A methionine in a loop of this target, a DUF5753 domain-containing protein from Saccharopolyspora, draws a cluster of binder side chains around it. The binder is a 72-residue miniprotein that also inserts a strand between the target's own strands. All structures and effects on binding described here come from calculation, with none from experiment.

Target sequence: MPGLLQAADYARAVFRIQAELLQAPDSDIEASVRVRLQRQQVLYQGKEIELIVSQHALQHPVAPPDAMLGQLDRLVSAVDIPGLRFGVLPAFRRLPNITMNGFTMFDDLVQVEHVSAELTIDDPEQVAIYHRLMDRLWLVACEGDEARAILHQLAAEYRHQTEG

Starting binder: GRIRIIDVPYESELYRDFQEITNRILFKVQRGIKLTDEDKDRLRDLRARVAKVSAAGVIFIDEIVKRYGIFN

Backbone model:
């Protein structure tokens, strides 16, 4: 789940999981949440931002049902953010390519995140490949009303878990 | 400039193998632990499988190979 769209309780759950994995009980989770939320200001600074999340990632809970619901509400709101192109890769649709990692791309640079490393790719031919991969994913991503429909259905599934 | 972000699903055996093998390789090389012949063979096999479906995956593997001199 991209940090730019994480709700506070979702981010807190992610940071708690990571602190347990790294055996770092003294980590300041609330400070980490504040920093992540502060970075989200970039969404409102007139930059063009494209952001794709997968439906499959949203179906695998990393946080309690209430935090997952809050996160889904955040994504529904993101559909209407000016300057943000937001898409959801539907679970039932065959993907045109496999990226292996998440990444953040700028015009001339790709940052590929991995559990053990962050790699910077700046070779122009390789950067162009990453941009073409993203372009192909946009051909199958759901946007606008279609993205909202997926998110509302997922929220209904999580509500049934808390009620039943 | 444009900022483009994706967080991709964890959906296939190849995807899981990619994460497991590259994480194990990176863990060792970042700590100065010598890779075994088995480690190198697994990475070669992974690269061949990834090359069939993912240009981005091959770029990642080749960059870590270059950065750490894995096959020198």
């Amino acid at each position: 789940m991209p940090g730019l769209l994480q709700a506070a309780d979702y981010a807190r759950a992610v940071f708690r999981i990571q602190a347990e994995l790294l055996q770092a009980p003294d980590s300041d989770i609330e400070a980490s949440v504040r920093v992540r939320l502060q970075r989200q200001q970039v969404l409102y600074q007139g930059k063009e931002i494209e952001l794709i999340v997968s439906q499959h990632a949203l179906q695998h809970p990393v946080a309690p049902p209430d935090a997952m619901l809050g996160q889904l509400d955040r994504l529904v709101s993101a559909v209407d953010i000016p300057g943000l192109r937001f898409g959801v890769l539907p679970a039932f649709r065959r993907l045109p390519n496999i990226t292996m990692n998440g990444f953040t791309m700028f015009d001339d640079l790709v940052q590929v995140e991995h559990v053990s490393a962050e790699l910077t790719i700046d070779d122009p031919e390789q950067v162009a490949i990453y941009h073409r991969l993203m372009d192909r994913l946009w051909l199958v991503a759901c946007e606008g009303d279609e993205a909202r429909a997926i998110l509302h259905q997922l929220a209904a599934e999580y509500r049934h878990q808390t009620e039943g | 400039g444009r900022i483009r972000i994706i967080d991709v699903p964890y959906e296939s055996e190849l995807y899981r193998d990619f994460q497991e093998i590259t994480n194990r390789i990176l863990f060792k090389v970042q700590r100065g632990i010598k890779l075994t012949d088995e480690d190198k063979d697994r990475l070669r096999d992974l690269r061949a499988r990834v090359a069939k479906v993912s240009a981005a995956g091959v770029i990642f593997i080749d960059e870590i190979v270059k950065r750490y001199g894995i096959f020198n």

The methionine is the target's M100. Each candidate applies several swaps to the baseline, the best design so far, and is judged against it. Swaps always refer to the binder, and the residues they contact belong to the target.

What happens with T22H, N23Y and I64V? In the binder's first helix, T22 hydrogen-bonds to H114, while N23 touches H114 and hydrogen-bonds to S116. I64, in the third helix, rests against L119. The combination is predicted to be deleterious, and no reliable binding arrangement emerges. Two new rings may crowd H114, though the shorter valine could also contribute.

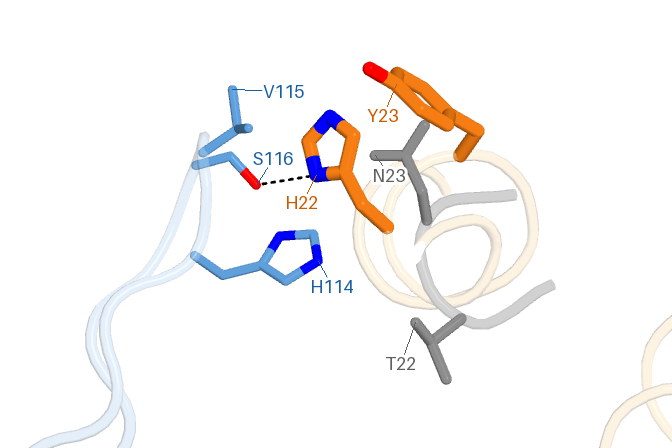
Binder swaps N23Y and T22H near target H114, V115 and S116, with old side chains gray, new ones orange and target residues blue. Here and below, any dashes link polar atoms that lie close in one sampled model; only those that persist from model to model count as bonds in the text.

How do R2V, R4L and I59Q fare? R2, just before the binder's strand, forms a salt bridge with E50. R4, on the strand, pairs with both E50 and D135, and I59, in the third helix, nestles among I121, Q126, I129 and Y130. This set is predicted to be strongly deleterious, leaving the binder's placement uncertain. Valine and leucine cannot form salt bridges, and glutamine probably suits the largely nonpolar patch poorly.

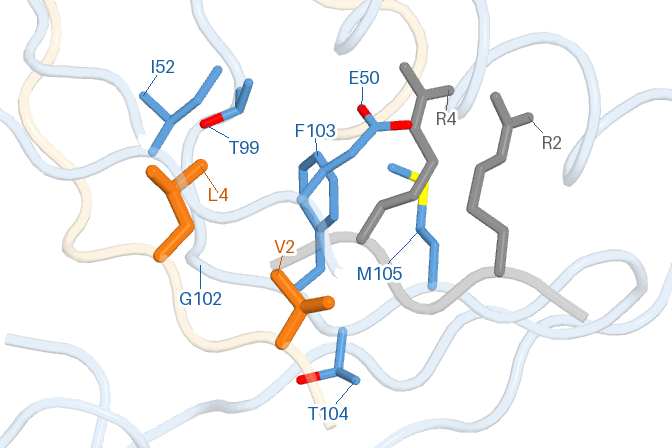
R4L and R2V, laid onto the baseline pose, near target E50, F103 and M105.

What about I6L, E11D and N23S? The strand's I6 lies against I52, F103 and M134, the loop residue E11 has no steady partner, and N23 meets H114 and S116. The result is predicted to be neutral, so the baseline stays. L6 trades M134 for T99 and L137, D11 grazes H56, and S23 hydrogen-bonds to H114. These conservative swaps seem to exchange contacts for others of similar worth.

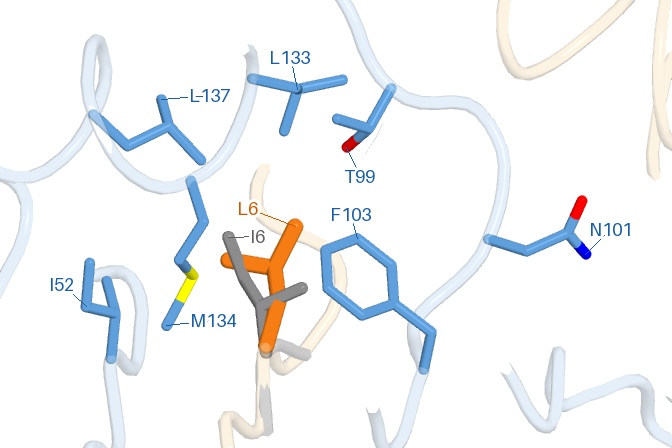
I6L among target I52, T99, F103, M134 and L137.

Where do R4V, Y15K and I59V lead? R4 supplements its salt bridges with hydrogen bonds to H131, the first helix's Y15 covers M100, and I59 sits beside Y130. The candidate is predicted to be deleterious and has no dependable modelled complex. Losing arginine's charge, an aromatic cover for methionine or some bulk at position 59 could each be responsible.

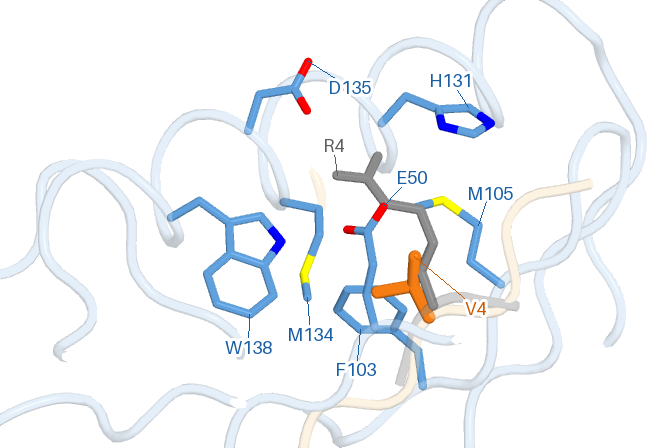
R4V near target E50, H131, M134 and D135.

What follows from D7L, L14F and Q30N? D7, on the strand, touches M1 and P2 and hydrogen-bonds to the M1 backbone. In the first helix, L14 contacts M100 and Q30 bonds to the S116 backbone. The swaps are predicted to be deleterious. F14 and N30 keep those contacts, while L7 loses the M1 bond but pairs its backbone with I52 and S54. The binder's F18 slips off N101 and its L26 off S116, so a shifted helix may explain the decline.

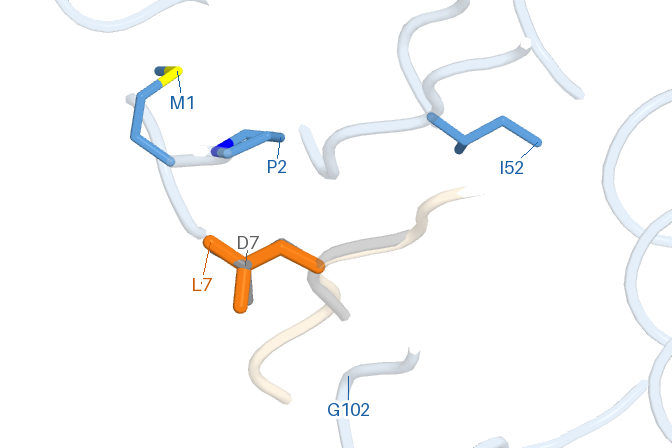
D7L beside target M1, P2 and I52.

How does the interface respond to R2K, I3F and A56S? R2 pairs with E50, and the strand's I3 touches F106. A56, in the third helix, lies against T99 and Y130, with a backbone hydrogen bond to the latter. The effect is predicted to be deleterious. K2 keeps the salt bridge and F3 adds K47 and I49, but S56 loses T99 and the bond to Y130. A hydroxyl may fit this close approach poorly, though its effect is not isolated.

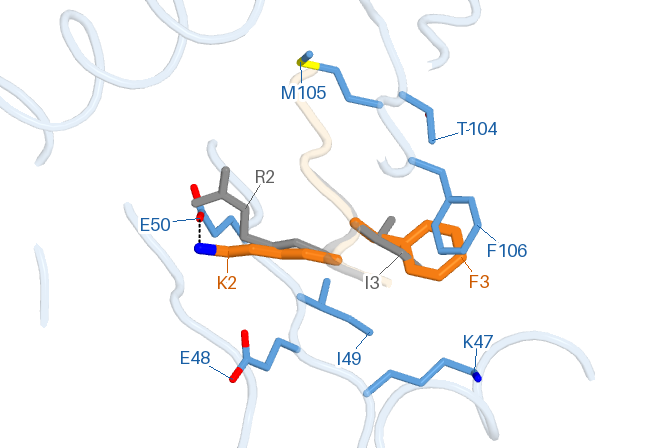
I3F and R2K near target K47, E48, I49, E50 and F106.

What comes of F18Y, L26K and A55G? Along the first helix, F18 contacts M100 and N101, and L26 covers H114, S116 and A117. A55, in the third helix, only brushes I129. The prediction is strongly deleterious, with no trustworthy docking. Polar groups may be costly to bury at positions 18 and 26, and glycine tends to loosen helices.

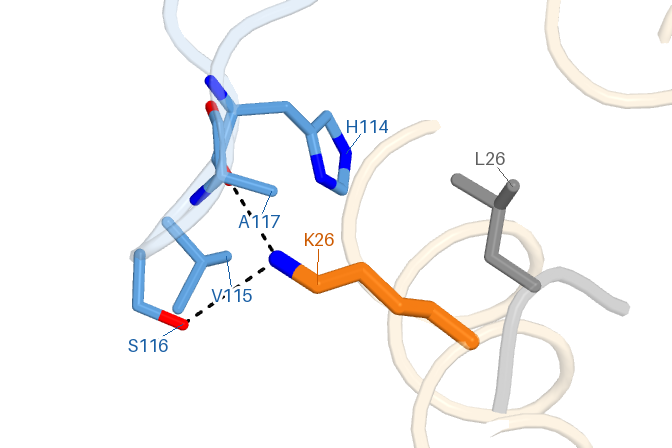
L26K near target H114, S116 and A117.

Suppose L26K comes with I5F and I6E? L26 lies over H114, while on the strand I5 meets P2, L4, L51 and T104, and I6 faces I52, F103 and M134. This is predicted to be strongly deleterious, and the complex is poorly defined. Burying glutamate among hydrophobic side chains is a likely cost, and phenylalanine may be too bulky at position 5.

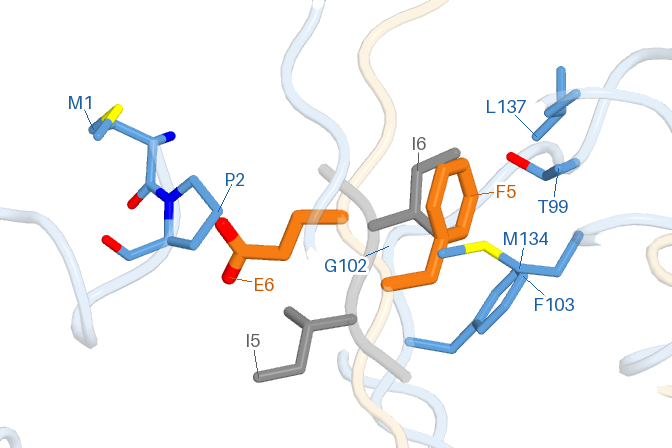
I5F and I6E, laid onto the baseline pose, near target P2, F103, M134 and L137.

What do R2Q, I3S and I5K do? R2 pairs with E50. I3 and I5 hydrogen-bond through their backbones to the target's E48 to I52 stretch, with side chains against F106 and L51, respectively. Together they are predicted to be strongly deleterious, and the model cannot place the binder with confidence. The swaps remove a salt bridge and hydrophobic side chains that favor strands, probably undermining the pairing.

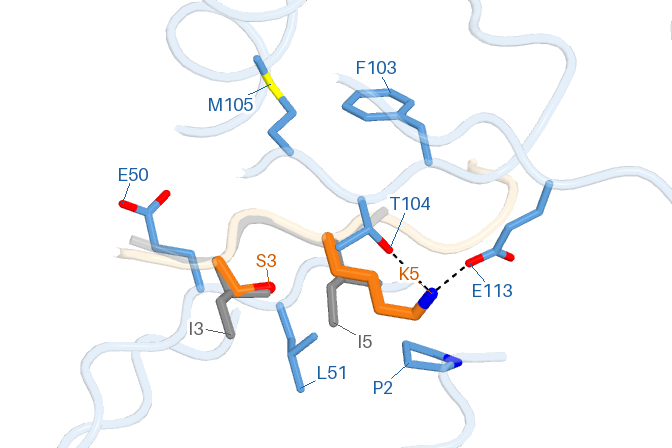
I5K and I3S near target P2, E50, L51 and T104.

How do V8I, Q30S and A56T compare with the baseline? V8, in the loop after the strand, skims S54 and T99. Q30 reaches the S116 backbone, and A56 tucks against T99 and Y130. The outcome is predicted to be strongly deleterious, without a reliable complex. Serine may fall short of S116, and larger side chains may crowd positions 8 and 56.

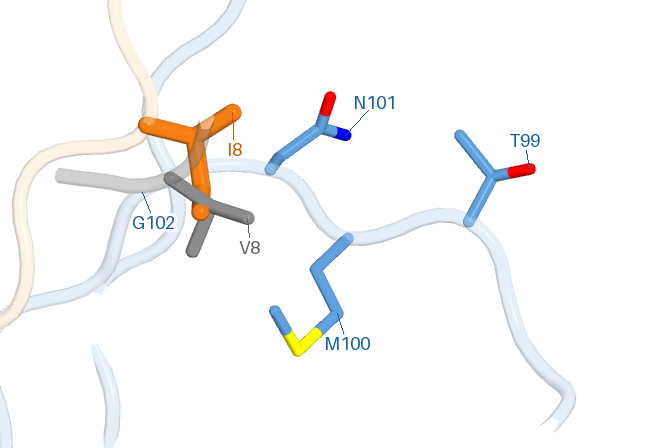
V8I beside target T99, M100, N101 and G102.

What if I6L is joined by D7K and G57L? I6 contacts I52, F103 and M134, D7 bonds to M1, and the third helix's G57 lies just within reach of T99 and M100. The trio is predicted to be deleterious, and its placement is unresolved. Since I6L appeared in a neutral candidate, suspicion falls on the charge reversal or the added bulk at position 57.

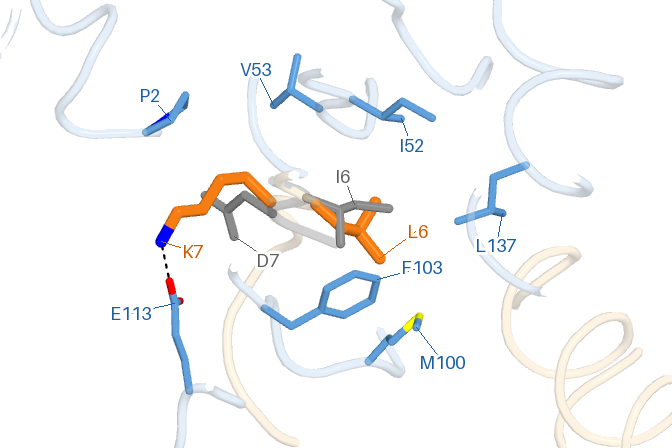
D7K and I6L near target P2, I52, V53 and F103.

What is the effect of R4V, I6M and V8S? R4 bridges E50 and D135, I6 rests on I52 and F103, and V8 lightly touches S54 and T99. It is predicted to be deleterious. V4 now meets F103, M134 and L137, which are the partners of position 6 in other designs. M6 only grazes S54, L95 and T99, and S8 has no steady contact. The strand appears to have slid, perhaps for want of the arginine's anchoring.

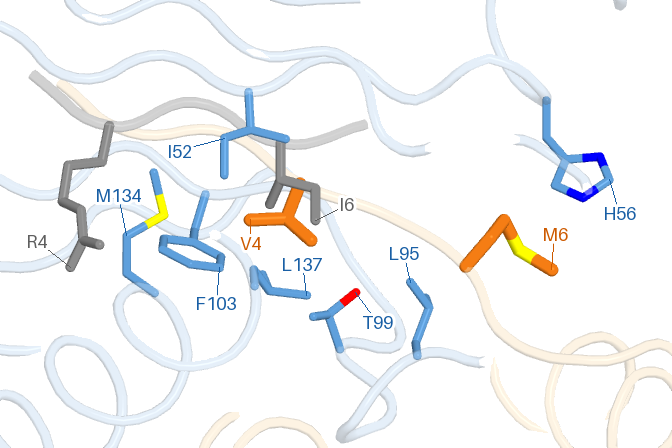
R4V and I6M, with the old binder laid onto the new pose, near target L95, T99, F103, M134 and L137.

How does a candidate with R4E, S54T and I59L perform? R4 lies between E50 and D135. The binder's S54, in a loop, touches M100 and bonds to the I98 backbone, and I59 contacts the patch around I129. The set is predicted to be strongly deleterious, with no credible bound arrangement. Glutamate should be repelled by the acids that held arginine, although the other swaps may add to the loss.

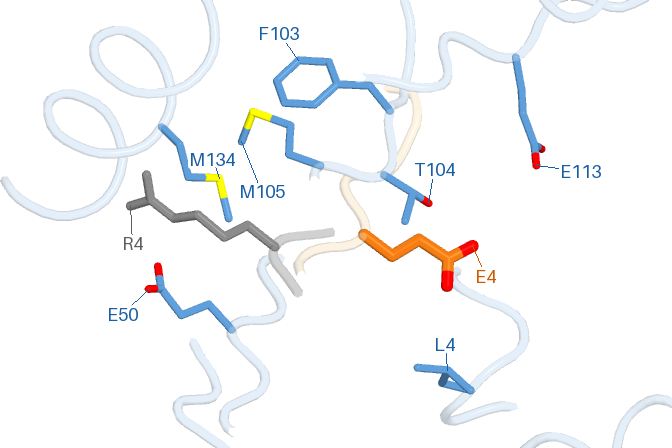
R4E, laid onto the baseline pose, near target E50, M105 and M134.

What results from I6V, I59V and R67S? I6 meets I52, F103 and M134. In the third helix, I59 meets I121, Q126, I129 and Y130, and R67 lies along L119. These swaps are predicted to be deleterious. V6 gains L137 but loses I52, V59 keeps its partners, and S67 makes no steady contact. The first helix also lets go of S116 at positions 26 and 30. Shorter side chains probably leave a looser fit.

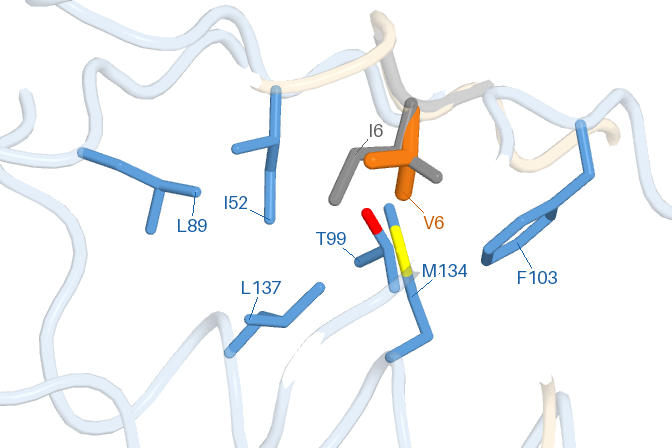
I6V among target I52, F103, M134 and L137.

Where do I6Y, A56M and I64S leave the design? I6 occupies the pocket by F103, A56 sits close to Y130, and I64 touches L119. The changes are predicted to be strongly deleterious, and no binding mode is well supported. Tyrosine and methionine may overfill their spaces, while serine gives up hydrophobic surface.

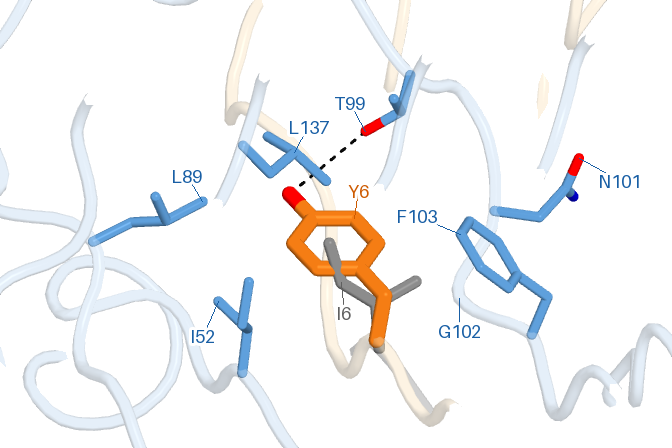
I6Y near target I52, L89, F103 and L137.

What about I6L together with P9E and L26F? I6 contacts I52, F103 and M134, the loop's P9 brushes S54 and H56, and L26 covers H114, S116 and A117. This candidate is predicted to be strongly beneficial and becomes the baseline, carrying all three swaps forward. L6 again reaches T99 and L137, and F26 extends to L119. E9 lies against H56, A57 and H60 and hydrogen-bonds to H60 and, through its backbone, to S54. The backbone of the binder's D7 also pairs with S54.

Replacing proline frees a backbone amide and supplies a carboxylate suited to histidine, while phenylalanine offers a broader face. Given the earlier neutral set containing I6L, these two are the likelier contributors, but neither is tested alone.

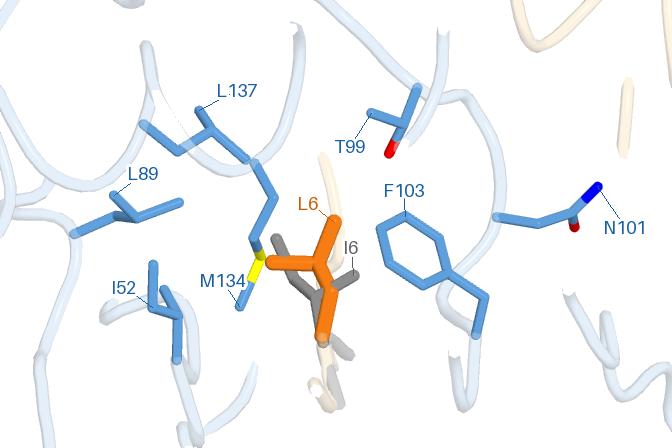
I6L among target I52, T99, F103 and L137.

How does this baseline take I59L, I64L and R67K? All lie in the third helix, I59 against I121, Q126, I129 and Y130, and the others against L119. The group is predicted to be deleterious. L59 loses I121 and I129, L64 scarcely reaches L119, and K67 keeps its contact. The binder's F26 also leaves S116. Leucine matches isoleucine in size, so the position of the branch may matter here.

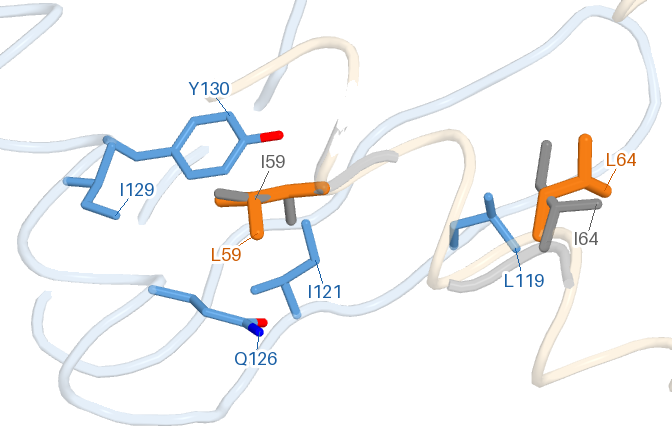
I59L and I64L near target L119, I121, Q126, I129 and Y130.

What happens with D7G, E11D and N23S? D7 now touches M1, P2 and V53, bonds to M1 and pairs its backbone with I52 and S54. E11 contacts H56, and N23 contacts H114. The combination is predicted to be beneficial, and all three swaps enter the baseline. G7 retains only the backbone pairing, D11 stays on H56, and S23 skims H114 through S116. The binder's E63 gains I121 as its I64 leaves L119.

The contacts do not readily explain the gain. Because E11D and N23S were previously part of a neutral set, removing a partly buried charge at position 7 is a plausible but unproven cause.

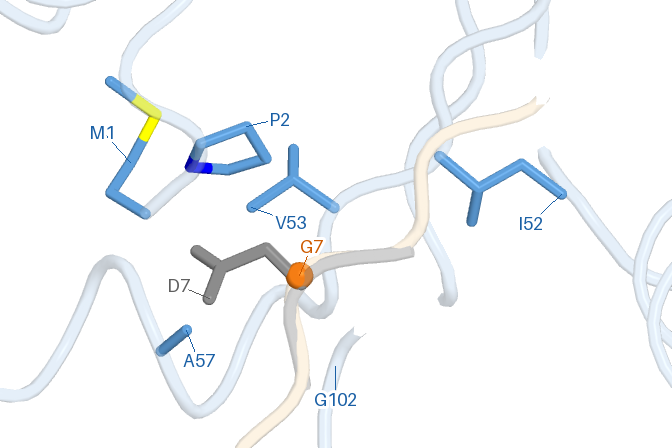
D7G near target M1, P2, I52 and V53.

And what of V8N, D11A and I59V? In the loop, V8 now rests against S54 and N101 and D11 against H56, while I59 holds its place by Y130. This set is predicted to be strongly deleterious. V59 keeps its partners, but N8 makes only glancing contacts and A11 no steady ones. The binder's E9 loses A57 and its hydrogen bonds to S54 and H60, suggesting that the loop has been dislodged.

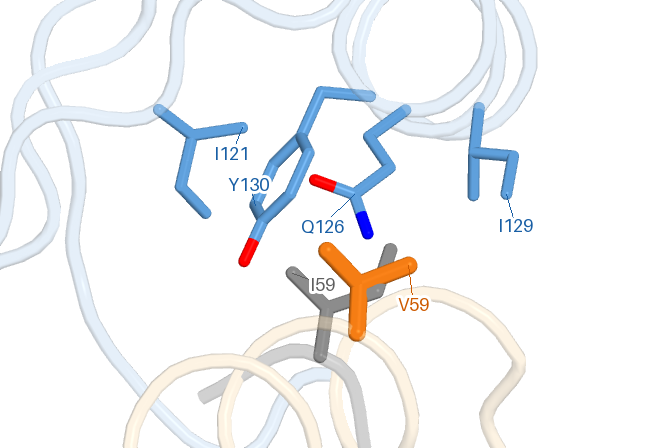
I59V among target I121, Q126, I129 and Y130.

The best design overall therefore carries I6L, D7G, P9E, E11D, N23S and L26F. It is predicted to be far better than the starting binder, with a confidently modelled interface.

Final binder: GRIRILGVEYDSELYRDFQEITSRIFFKVQRGIKLTDEDKDRLRDLRARVAKVSAAGVIFIDEIVKRYGIFN

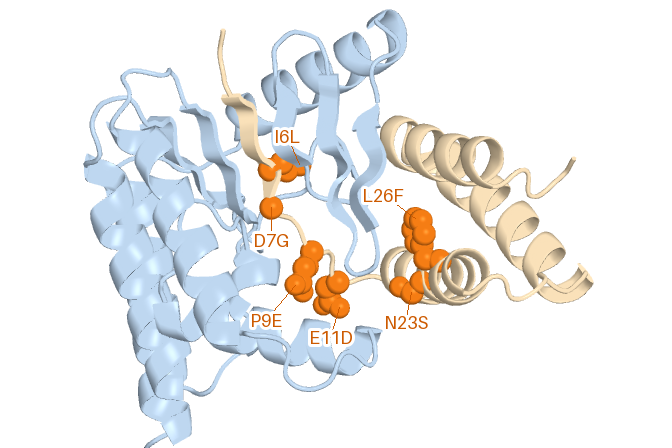
The whole final complex, with the target pale blue, the binder pale orange and side chains that differ from the start as orange spheres.

The predictions favor a binder whose strand pairs with the target's E48 to S54 stretch on one side and F103 to M105 on the other. They favor arginines at binder positions 2 and 4 facing E50 and D135, isoleucines at 3 and 5, and leucine or isoleucine at 6 in the pocket by F103. Glycine at 7 and valine at 8 lead into a glutamate at 9 that reaches H60.

The target's M100 stays covered by the binder's Y10, L14, Y15 and F18. Phenylalanine at 26 and at 60 suits the surface around H114 and L119, while a small alanine at 56 and isoleucine at 59 suit the patch around Y130.

Since swaps always come in groups, the cautions describe patterns. The predictions disfavor replacing R4 or I59, putting charge at positions 5, 6 or 26, adding an aromatic ring at 5 or 6, enlarging A56, and making position 8 polar.